Client: My target is an SCP2 domain-containing protein from Chironomus: MGLISEAEAFPKIQARLDKVDPNNQKVVHVFKLKIQQNGAIVKTMMLDLVKIKFYEGDEEAECTLVLDDALLNDIVFKRTDGMEELKDGRLVVEGNVELLMKLKEALSGPPPS

My starting design is an antibody Fv: VH: QVQLVQSGAEVKKPGASVKVSCKASGYTFTSHFMHWVRQAPGQGLEWIGKIFPGRGRTHFNQKFEDRATLTVDRSTSTVYMELSSLRSEDTAVYYCAKFGNIRRDYWGQGTTVTVSS VL: DIQMTQSPSSLSASVGDRVTITCRTSGNILIFLAWYQQKPGKAPKLLIYNANRLADAVPSRFSGSGSGTDYTLTISSLQPEDFATYYCQHLYSSPYTFGGGTKVEIK

The two are predicted to dock like this:
């Protein structure tokens, strides 16, 4: 039994990356996602917006998000407000928080068609 | 066990430069910001800037941007802070620190820099 | 730049007192505020991160609250080892400024 986000959120993230226009890209930075189950990190993913790739790895990143598998899924499908999850401690941000705010702004509109 | 070990005290004349080192151990050096903070005698804490060793990206308090330089040597896990055009008001204890919205912080022991004629 | 106004600048208290220190920001920092304790000759020590989360090995008499622009550090029952200077710091955006400090003195 794999992660819920691996089956649901990951394909959604990849689909949005496939539509990124490298000539009109607002966030050009590397993010890391540490995905938890039962309080333990079970998978680490790179969201590399310099190379426009999403893959399993534990490389250098300026901004790291630590969150439960189910929460990642809920954020990607817009079932919850990430800012409230930060306040409640279910979403943890390490490193450069400004990059997370910029990423949120970039994701607020539809992907370029 | 995370450790941040700084270089020793410095005495400088006005107009000189100082370079303080901070050697990190006990964690993945390239995956976390290193901050620099100073404290003048009897004064509060003042944030100077930060560096992300994995990418070399720096951010500075604008007060120091013209005079401060942060660099890294990844092979020795060491960050360097250089402050040029020193003035007497730059007399302070300089700290390197690992912090950033996480449950534990780590600070170097501090490096006293004295600027006097 | 986000300015940090910390008050009071000093206070006198007795062991067992409840102590409240405030930090007000000139702009919204969401929850990205830390509280530090510093004793003379020592580096600061983290007490509270993300406004209300207790740092490792910090006694539960310390607590933090607030969001947006208004934040509070509370010591519920002051102990002899708590006489120190306290600083707030925001970690929302560069520069990561500190408050001016609050010196808590034995009365």
């Amino acid at each position: 039994m794999g992660l819920i986000s691996e089956a649901e959120a990951f394909p959604k993230i990849q689909a949005r990356l496939d539509k990124v226009d490298p000539n009109n890209q607002k966030v050009v930075h590397v993010f890391k996602l540490k995905i938890q189950q039962n309080g333990a990190i079970v998978k680490t993913m790179m969201l590399d917006l310099v190379k426009i790739k999403f893959y399993e790895g534990d490389e250098e990143a300026e901004c790291t998000l630590v969150l439960d598998d189910a929460l990642l899924n809920d954020i990607v499908f817009k079932r919850t407000d990430g800012m409230e999850e930060l306040k409640d401690g279910r979403l943890v941000v390490e490193g450069n928080v400004e990059l997370l705010m910029k990423l949120k702004e970039a994701l607020s509109g539809p992907p370029p068609s | 066990q995370v450790q941040l070990v700084q270089s020793g005290a410095e005495v400088k004349k006005p107009g000189a430069s100082v370079k303080v080192s901070c050697k990190a151990s006990g964690y993945t050096f390239t995956s976390h910001f290193m901050h620099w903070v100073r404290q003048a005698p009897g004064q509060g804490l003042e944030w100077i800037g930060k560096i992300f060793p994995g990418r070399g990206r720096t951010h500075f308090n604008q007060k120091f941007e013209d005079r401060a330089t942060l660099t890294v040597d990844r092979s020795t896990s060491t960050v360097y802070m250089e402050l040029s055009s020193l003035r007497s008001e730059d007399t302070a204890v300089y700290y390197c620190a690992k912090f950033g919205n996480i449950r534990r912080d780590y600070w170097g022991q501090g490096t006293t820099v004295t600027v006097s004629s | 730049d986000i300015q940090m106004t910390q008050s009071p600048s000093s206070l006198s208290a007795s062991v067992g007192d409840r102590v409240t220190i405030t930090c007000r920001t000139s702009g919204n920092i969401l929850i990205f505020l830390a509280w530090y304790q510093q004793k003379p000759g020592k580096a600061p020590k983290l007490l509270i991160y993300n406004a209300n989360r207790l740092a490792d090995a910090v006694p539960s008499r310390f607590s933090g609250s607030g969001s947006g622009t208004d934040y509070t550090l509370t010591i519920s029952s002051l102990q002899p080892e708590d006489f120190a200077t306290y600083y707030c710091q925001h970690l929302y955006s560069s520069p990561y400024t500190f408050g001016g400090g609050t010196k808590v003195e034995i009365k």

How does it sit?

Consultant: Every structure and outcome here is computed, so treat the effects as likely but unverified. H: and L: mark the binder's heavy and light chains, target residues have no prefix, and numbering is sequential along each chain.

The heavy chain lies against target loops. H:T30 meets E60, H:F52 meets A61 and E62, H:R57 forms a salt bridge with E62, and H:F33 spans E62, G95 and N96. Nearby, H:N101 touches V97 and H:I102 touches E94. The light chain covers helical surface, with L:I31 against L86 and K87, L:F32 against L86 and V97, L:L30 and L:Y92 against M101, and L:S93 against E98. This is our working design.

Client: The first candidate is L:I31A, in CDR-L1, where the isoleucine rests on L86 and K87. Might it be expected to bind more poorly?

Consultant: Yes, much poorer binding is expected, and no reliable pose emerges. Alanine is probably too short to cover L86 and the hydrocarbon stem of K87.

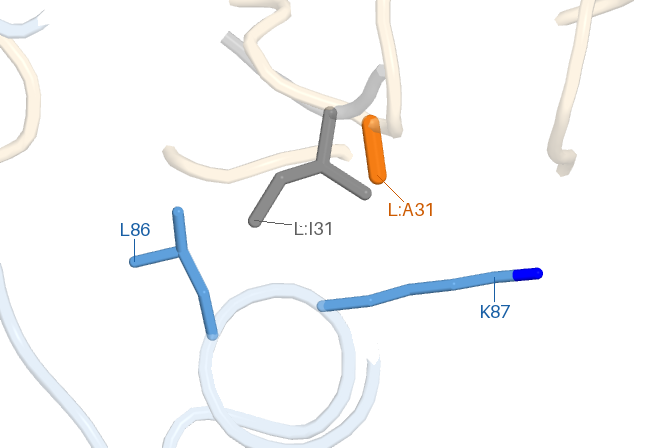
L:I31A beside L86 and K87, with the old side chain gray, the new one orange and target residues blue. Throughout, dashed lines are the polar contacts of just the one model drawn; some don't hold up in repeat predictions, and the text doesn't count them.

Client: H:H32 in CDR-H1 has no steady contact, while H:N101 in CDR-H3 touches V97. What is the expected binding outcome of H:H32Q with H:N101L?

Consultant: Probably greatly diminished binding, with no dependable placement. Leucine might seem a natural partner for valine, but it gives up asparagine's ability to hydrogen-bond. Either change could be responsible.

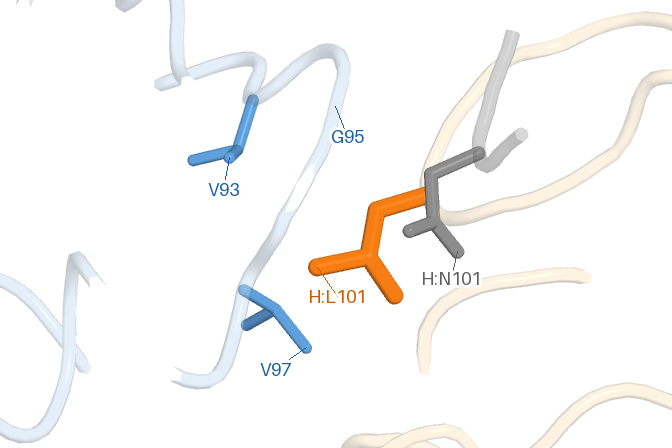
H:N101L with target residues V93, G95 and V97.

Client: H:F52 in CDR-H2 lies against A61 and E62. If H:F52D went in, would the complex be more or less stable?

Consultant: Less stable, by prediction. The aspartate ends up near E62, and the like charges probably repel. The pose shifts, adding hydrogen bonds from H:H32 to E60 and from H:R55 to the V28 backbone, plus a salt bridge from H:K50 to E98. These apparently do not make up for the repulsion and the lost packing of H:T30 on E60, H:F33 on G95 and H:R57 on E62.

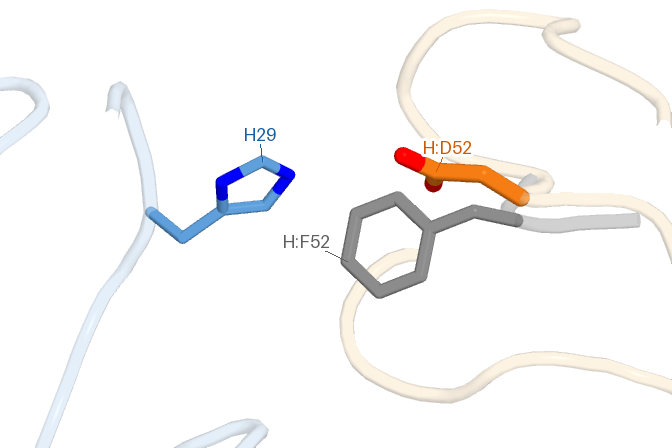
H:F52D near target H29, with the old binder laid onto the new pose.

Client: H:F33 in CDR-H1 covers E62, G95 and N96. Is the H:F33I variant predicted to bind more strongly?

Consultant: No, it appears to bind more weakly. Isoleucine only grazes E62 and G95, and H:T30 loses its contact with E60. In this pose, a smaller side chain branched near the backbone seems unable to replace the flat ring.

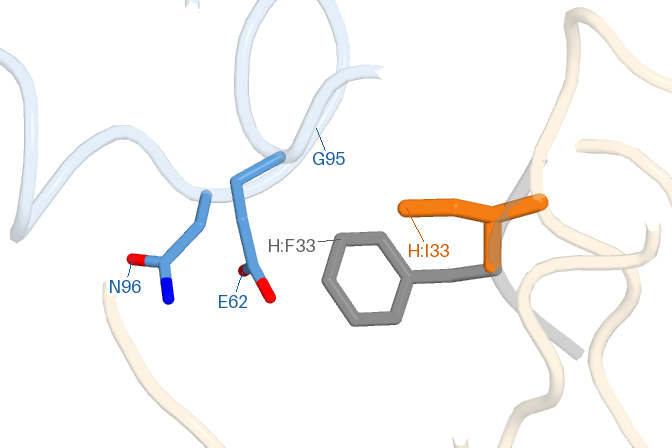
H:F33I with target residues E62, G95 and N96.

Client: Take H:F52R with L:L30F, replacing the ring by A61 and E62 and the CDR-L1 leucine by M101. Which direction does affinity move?

Consultant: Downward, the prediction says, and the pose is uncertain. Arginine should complement the acidic loop, yet this pair fails to help, as did aspartate at H:52. The ring's shape may matter more than charge, though the bulkier L:F30 could equally be the cause.

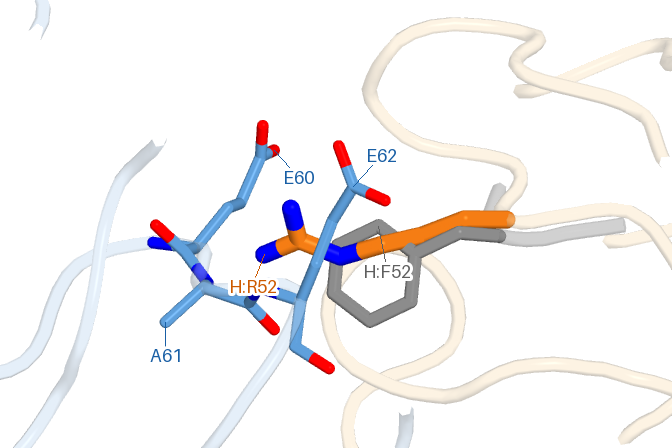
H:F52R beside E60, A61 and E62, with the variant laid onto the earlier pose.

Client: L:L30 and, in CDR-L3, L:Y92 both contact M101. Might L:L30V with L:Y92P be expected to bind more poorly?

Consultant: Yes, poorer binding is expected, without a clear docking position. Both changes shrink the cover over an exposed methionine, and proline also constrains the loop's backbone. Their effects cannot be separated.

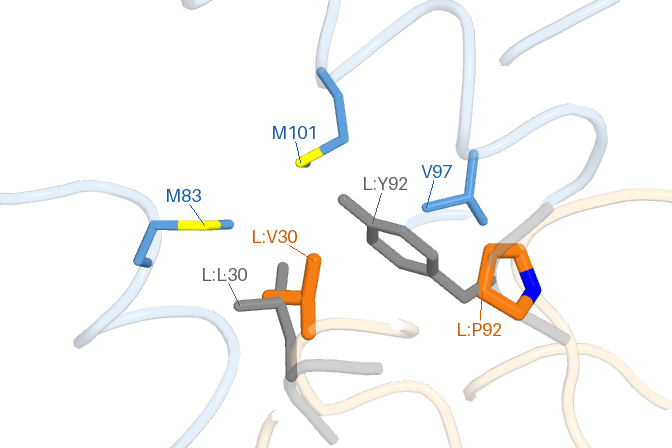
L:Y92P and L:L30V with target residues M83, V97 and M101.

Client: L:R53 in CDR-L2 just brushes D88 and G89. What is the expected outcome of L:R53T?

Consultant: Probably diminished binding, and the placement is unresolved. Such light contact explains little, but arginine's long reach and broad charged tip may suit this edge of the site, near an aspartate, better than short, neutral threonine.

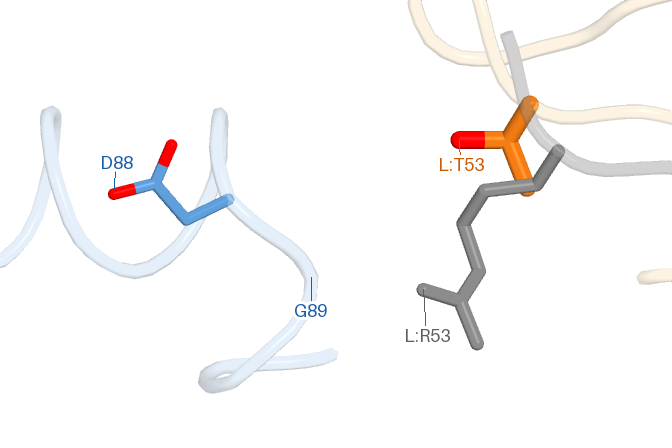
L:R53T with target residues D88 and G89.

Client: H:R55 in CDR-H2 skims V30, E60 and E62, and L:S94 in CDR-L3 skims E98. With H:R55H and L:S94H, would the complex be more or less stable?

Consultant: Much less stable in the prediction, with no trustworthy pose. Histidine is mostly neutral, so H:55 may lose its attraction to the glutamates, while a ring at L:94 may crowd the loop. The pair does not reveal which matters more.

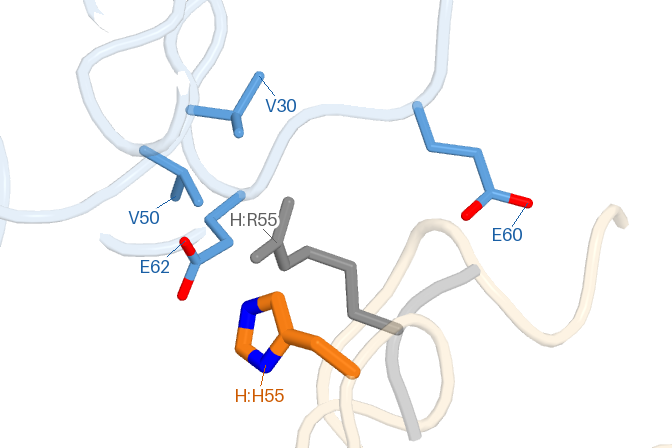
H:R55H with target residues V30, V50, E60 and E62.

Client: Is H:R55S alone, replacing that same arginine near V30, E60 and E62, predicted to bind more strongly?

Consultant: No, it appears to bind more weakly, and its position is unclear. This isolates the arginine's contribution. Since charges attract over a distance, it plausibly helps beside E60 and E62 even with little direct contact.

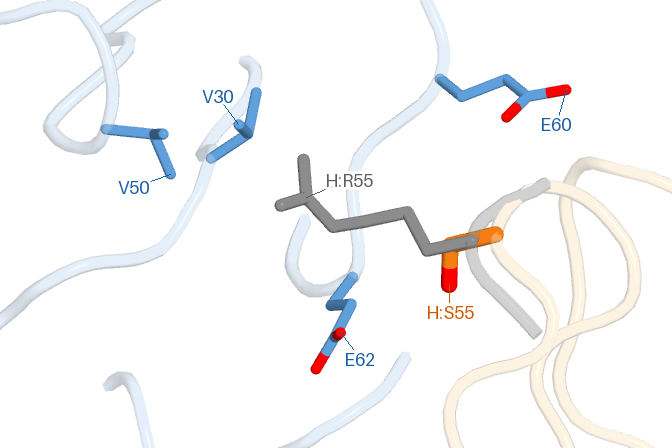
H:R55S with target residues V30, V50, E60 and E62.

Client: L:I31T with L:S94Y alters the contact with L86 and K87 and the faint one with E98. Which direction does affinity move?

Consultant: Sharply downward, as modelled, with no convincing arrangement of the complex. Threonine offers a smaller, more polar surface to hydrophobic L86, which would fit the alanine result. The large tyrosine could also contribute.

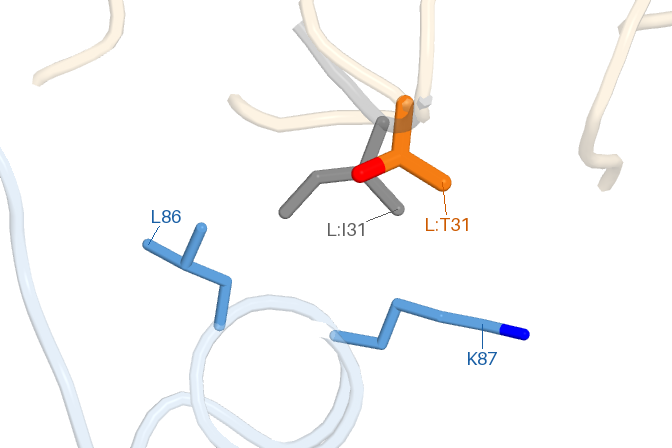
L:I31T beside L86 and K87, with the variant laid onto the earlier pose.

Client: L:I31V takes one carbon from the side chain resting on L86 and K87. Might it be expected to bind more poorly?

Consultant: Yes, far poorer binding is expected, and again the pose is unsettled. Valine keeps the hydrophobicity and the branching, so this patch seems to need isoleucine's full reach. That reading also fits alanine and threonine.

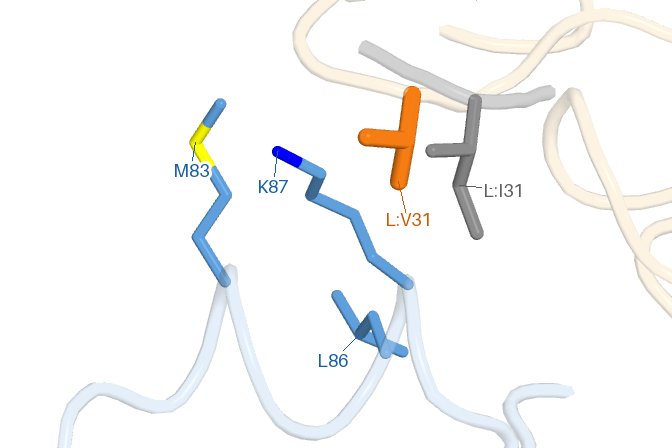
L:I31V with target residues M83, L86 and K87.

Client: What is the expected binding outcome of L:S94V, where the serine only grazes E98?

Consultant: Probably diminished binding, with no firm placement. The contacts do not explain it, though a nonpolar, branched side chain may be a poor neighbour for the glutamate or may distort the loop.

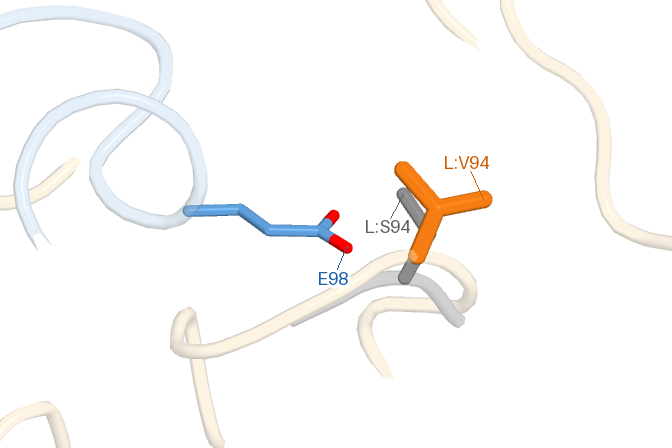
L:S94V beside target E98.

Client: Suppose H:F33I and L:I31A go in together, altering the contacts with E62, G95 and N96 and with L86 and K87. More or less stable?

Consultant: Far less stable, by prediction, and no credible pose remains. Each change was unfavorable alone, and thinning the packing on both sides of the interface presumably leaves neither able to compensate.

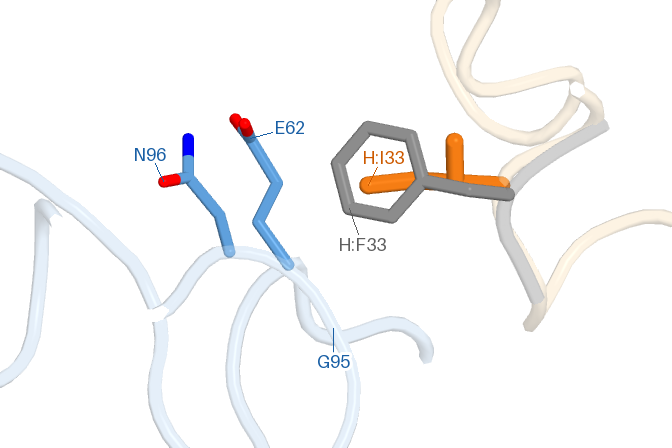
H:F33I beside E62, G95 and N96, with the variant laid onto the earlier pose.

Client: H:R57 in CDR-H2 lies against E62 and forms a salt bridge with it. Is the H:R57Y variant predicted to bind more strongly?

Consultant: No, it appears to bind much more weakly, with no well-defined pose. Tyrosine cannot form the salt bridge, but that need not be the whole reason. Its rigid ring may also fit badly against these loops.

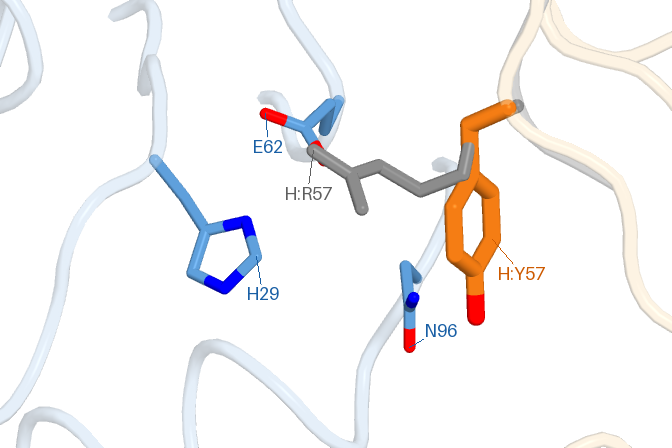
H:R57Y with target residues H29, E62 and N96.

Client: H:R57D with L:S94D replaces the arginine paired with E62 and the serine grazing E98. Which direction does affinity move?

Consultant: Strongly upward, the prediction says, so this becomes the working design. The pose shifts. H:D57 has no steady target contact, and L:D94 makes a backbone hydrogen bond to E98 despite their like charges lying close. H:T28 now hydrogen-bonds to E60, and both it and H:S31 nestle against that glutamate. Meanwhile H:T30 leaves E60, and H:F33 loses its packing with E62 and G95.

The gain probably comes from the new seating as a whole, and neither aspartate can be credited alone. The original salt bridge is evidently dispensable in this arrangement.

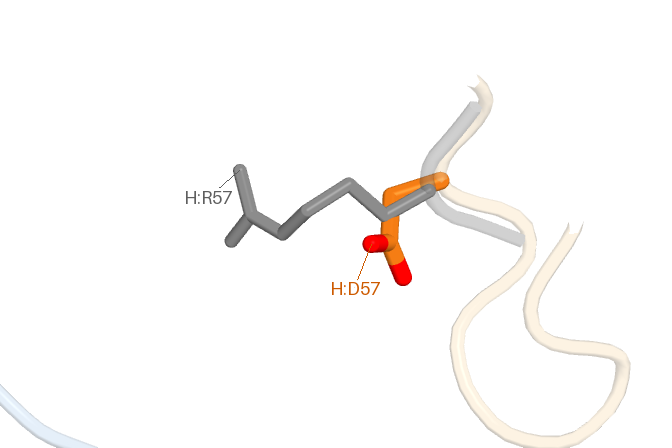
H:R57D, with the old binder laid onto the new pose and no target residue close enough to be drawn.

Client: In that working design, H:F33 only brushes E62 and N96. Might H:F33L be expected to bind more poorly?

Consultant: No; it should bind better, and it joins both aspartates in the working design. Leucine just skims N96, so added contact does not explain the gain. Perhaps a ring with little left to cover is surplus bulk. The earlier isoleucine differed in both branching and surrounding pose, so we cannot tell which accounts for the contrast.

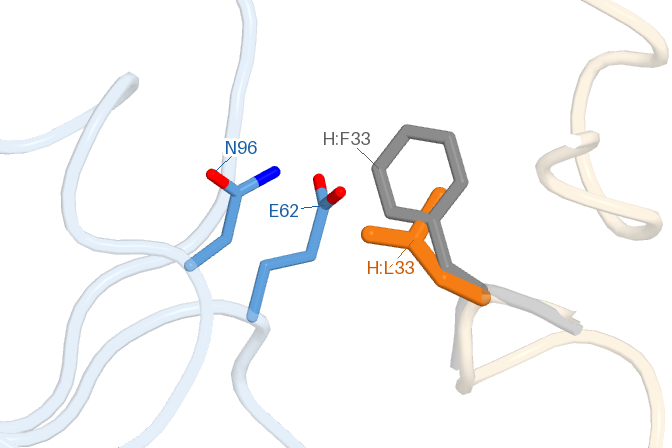
H:F33L with target residues E62 and N96.

Client: L:R53 now rests against V92, and L:S93 in CDR-L3 against E98. What is the expected outcome of L:R53K with L:S93G?

Consultant: Probably greatly diminished binding, with no reliable pose. Lysine keeps the charge but lacks arginine's flat tip, while glycine removes the side chain beside E98 and may loosen the loop. Either could be the cause.

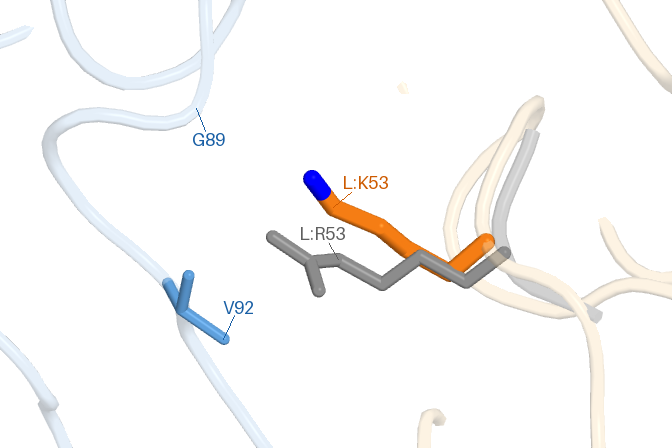
L:R53K with target residues G89 and V92.

Client: Which design comes out best overall?

Consultant: The one carrying H:F33L, H:R57D and L:S94D. It has a confidently modelled interface and is predicted to bind far better than the start: VH: QVQLVQSGAEVKKPGASVKVSCKASGYTFTSHLMHWVRQAPGQGLEWIGKIFPGRGDTHFNQKFEDRATLTVDRSTSTVYMELSSLRSEDTAVYYCAKFGNIRRDYWGQGTTVTVSS VL: DIQMTQSPSSLSASVGDRVTITCRTSGNILIFLAWYQQKPGKAPKLLIYNANRLADAVPSRFSGSGSGTDYTLTISSLQPEDFATYYCQHLYSDPYTFGGGTKVEIK

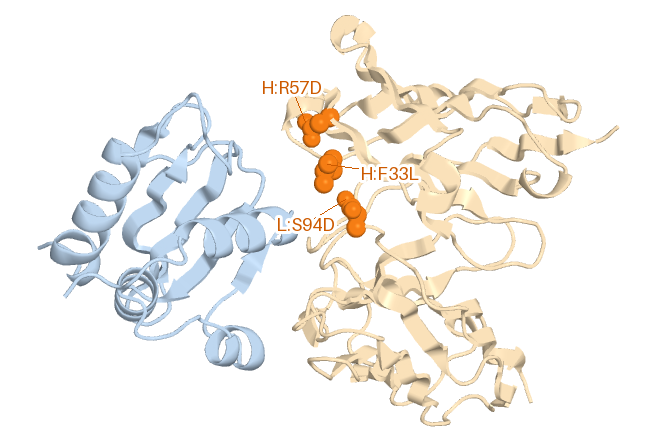
The final complex, with the target pale blue, the binder pale orange and side chains that differ from the start as orange spheres.

Client: So what does this target want from a binder?

Consultant: The predictions favor hydrophobic cover for its helices. L:L30 meets M83 and L86, L:I31 meets L86 and K87, and L:F32 spans L86, V93 and V97. Isoleucine at L:31 has the clearest support. Alongside, L:S67 touches K87 and the long L:R53 rests on V92.

They also favor polar partners for the glutamates. E60 takes hydrogen bonds from H:T28 and H:H32, with H:S31 adjacent. E62 has the H:F52 ring and a salt bridge from H:R55. E98 pairs with H:K50, hydrogen-bonds with L:Y96 and the L:D94 backbone, and touches L:S93. Exposed target backbone is met by asparagines, H:N101 at G95 and L:N50 at V93, though several of these positions were never varied alone.

The predictions argue against shortening L:I31, removing the arginine at H:55 or L:53, or placing aspartate at H:52, tyrosine at H:57 or valine at L:94. They favor the two aspartates at H:57 and L:94 as a pair, and leucine at H:33 in that context, so judge each side chain within the pose it helps to create.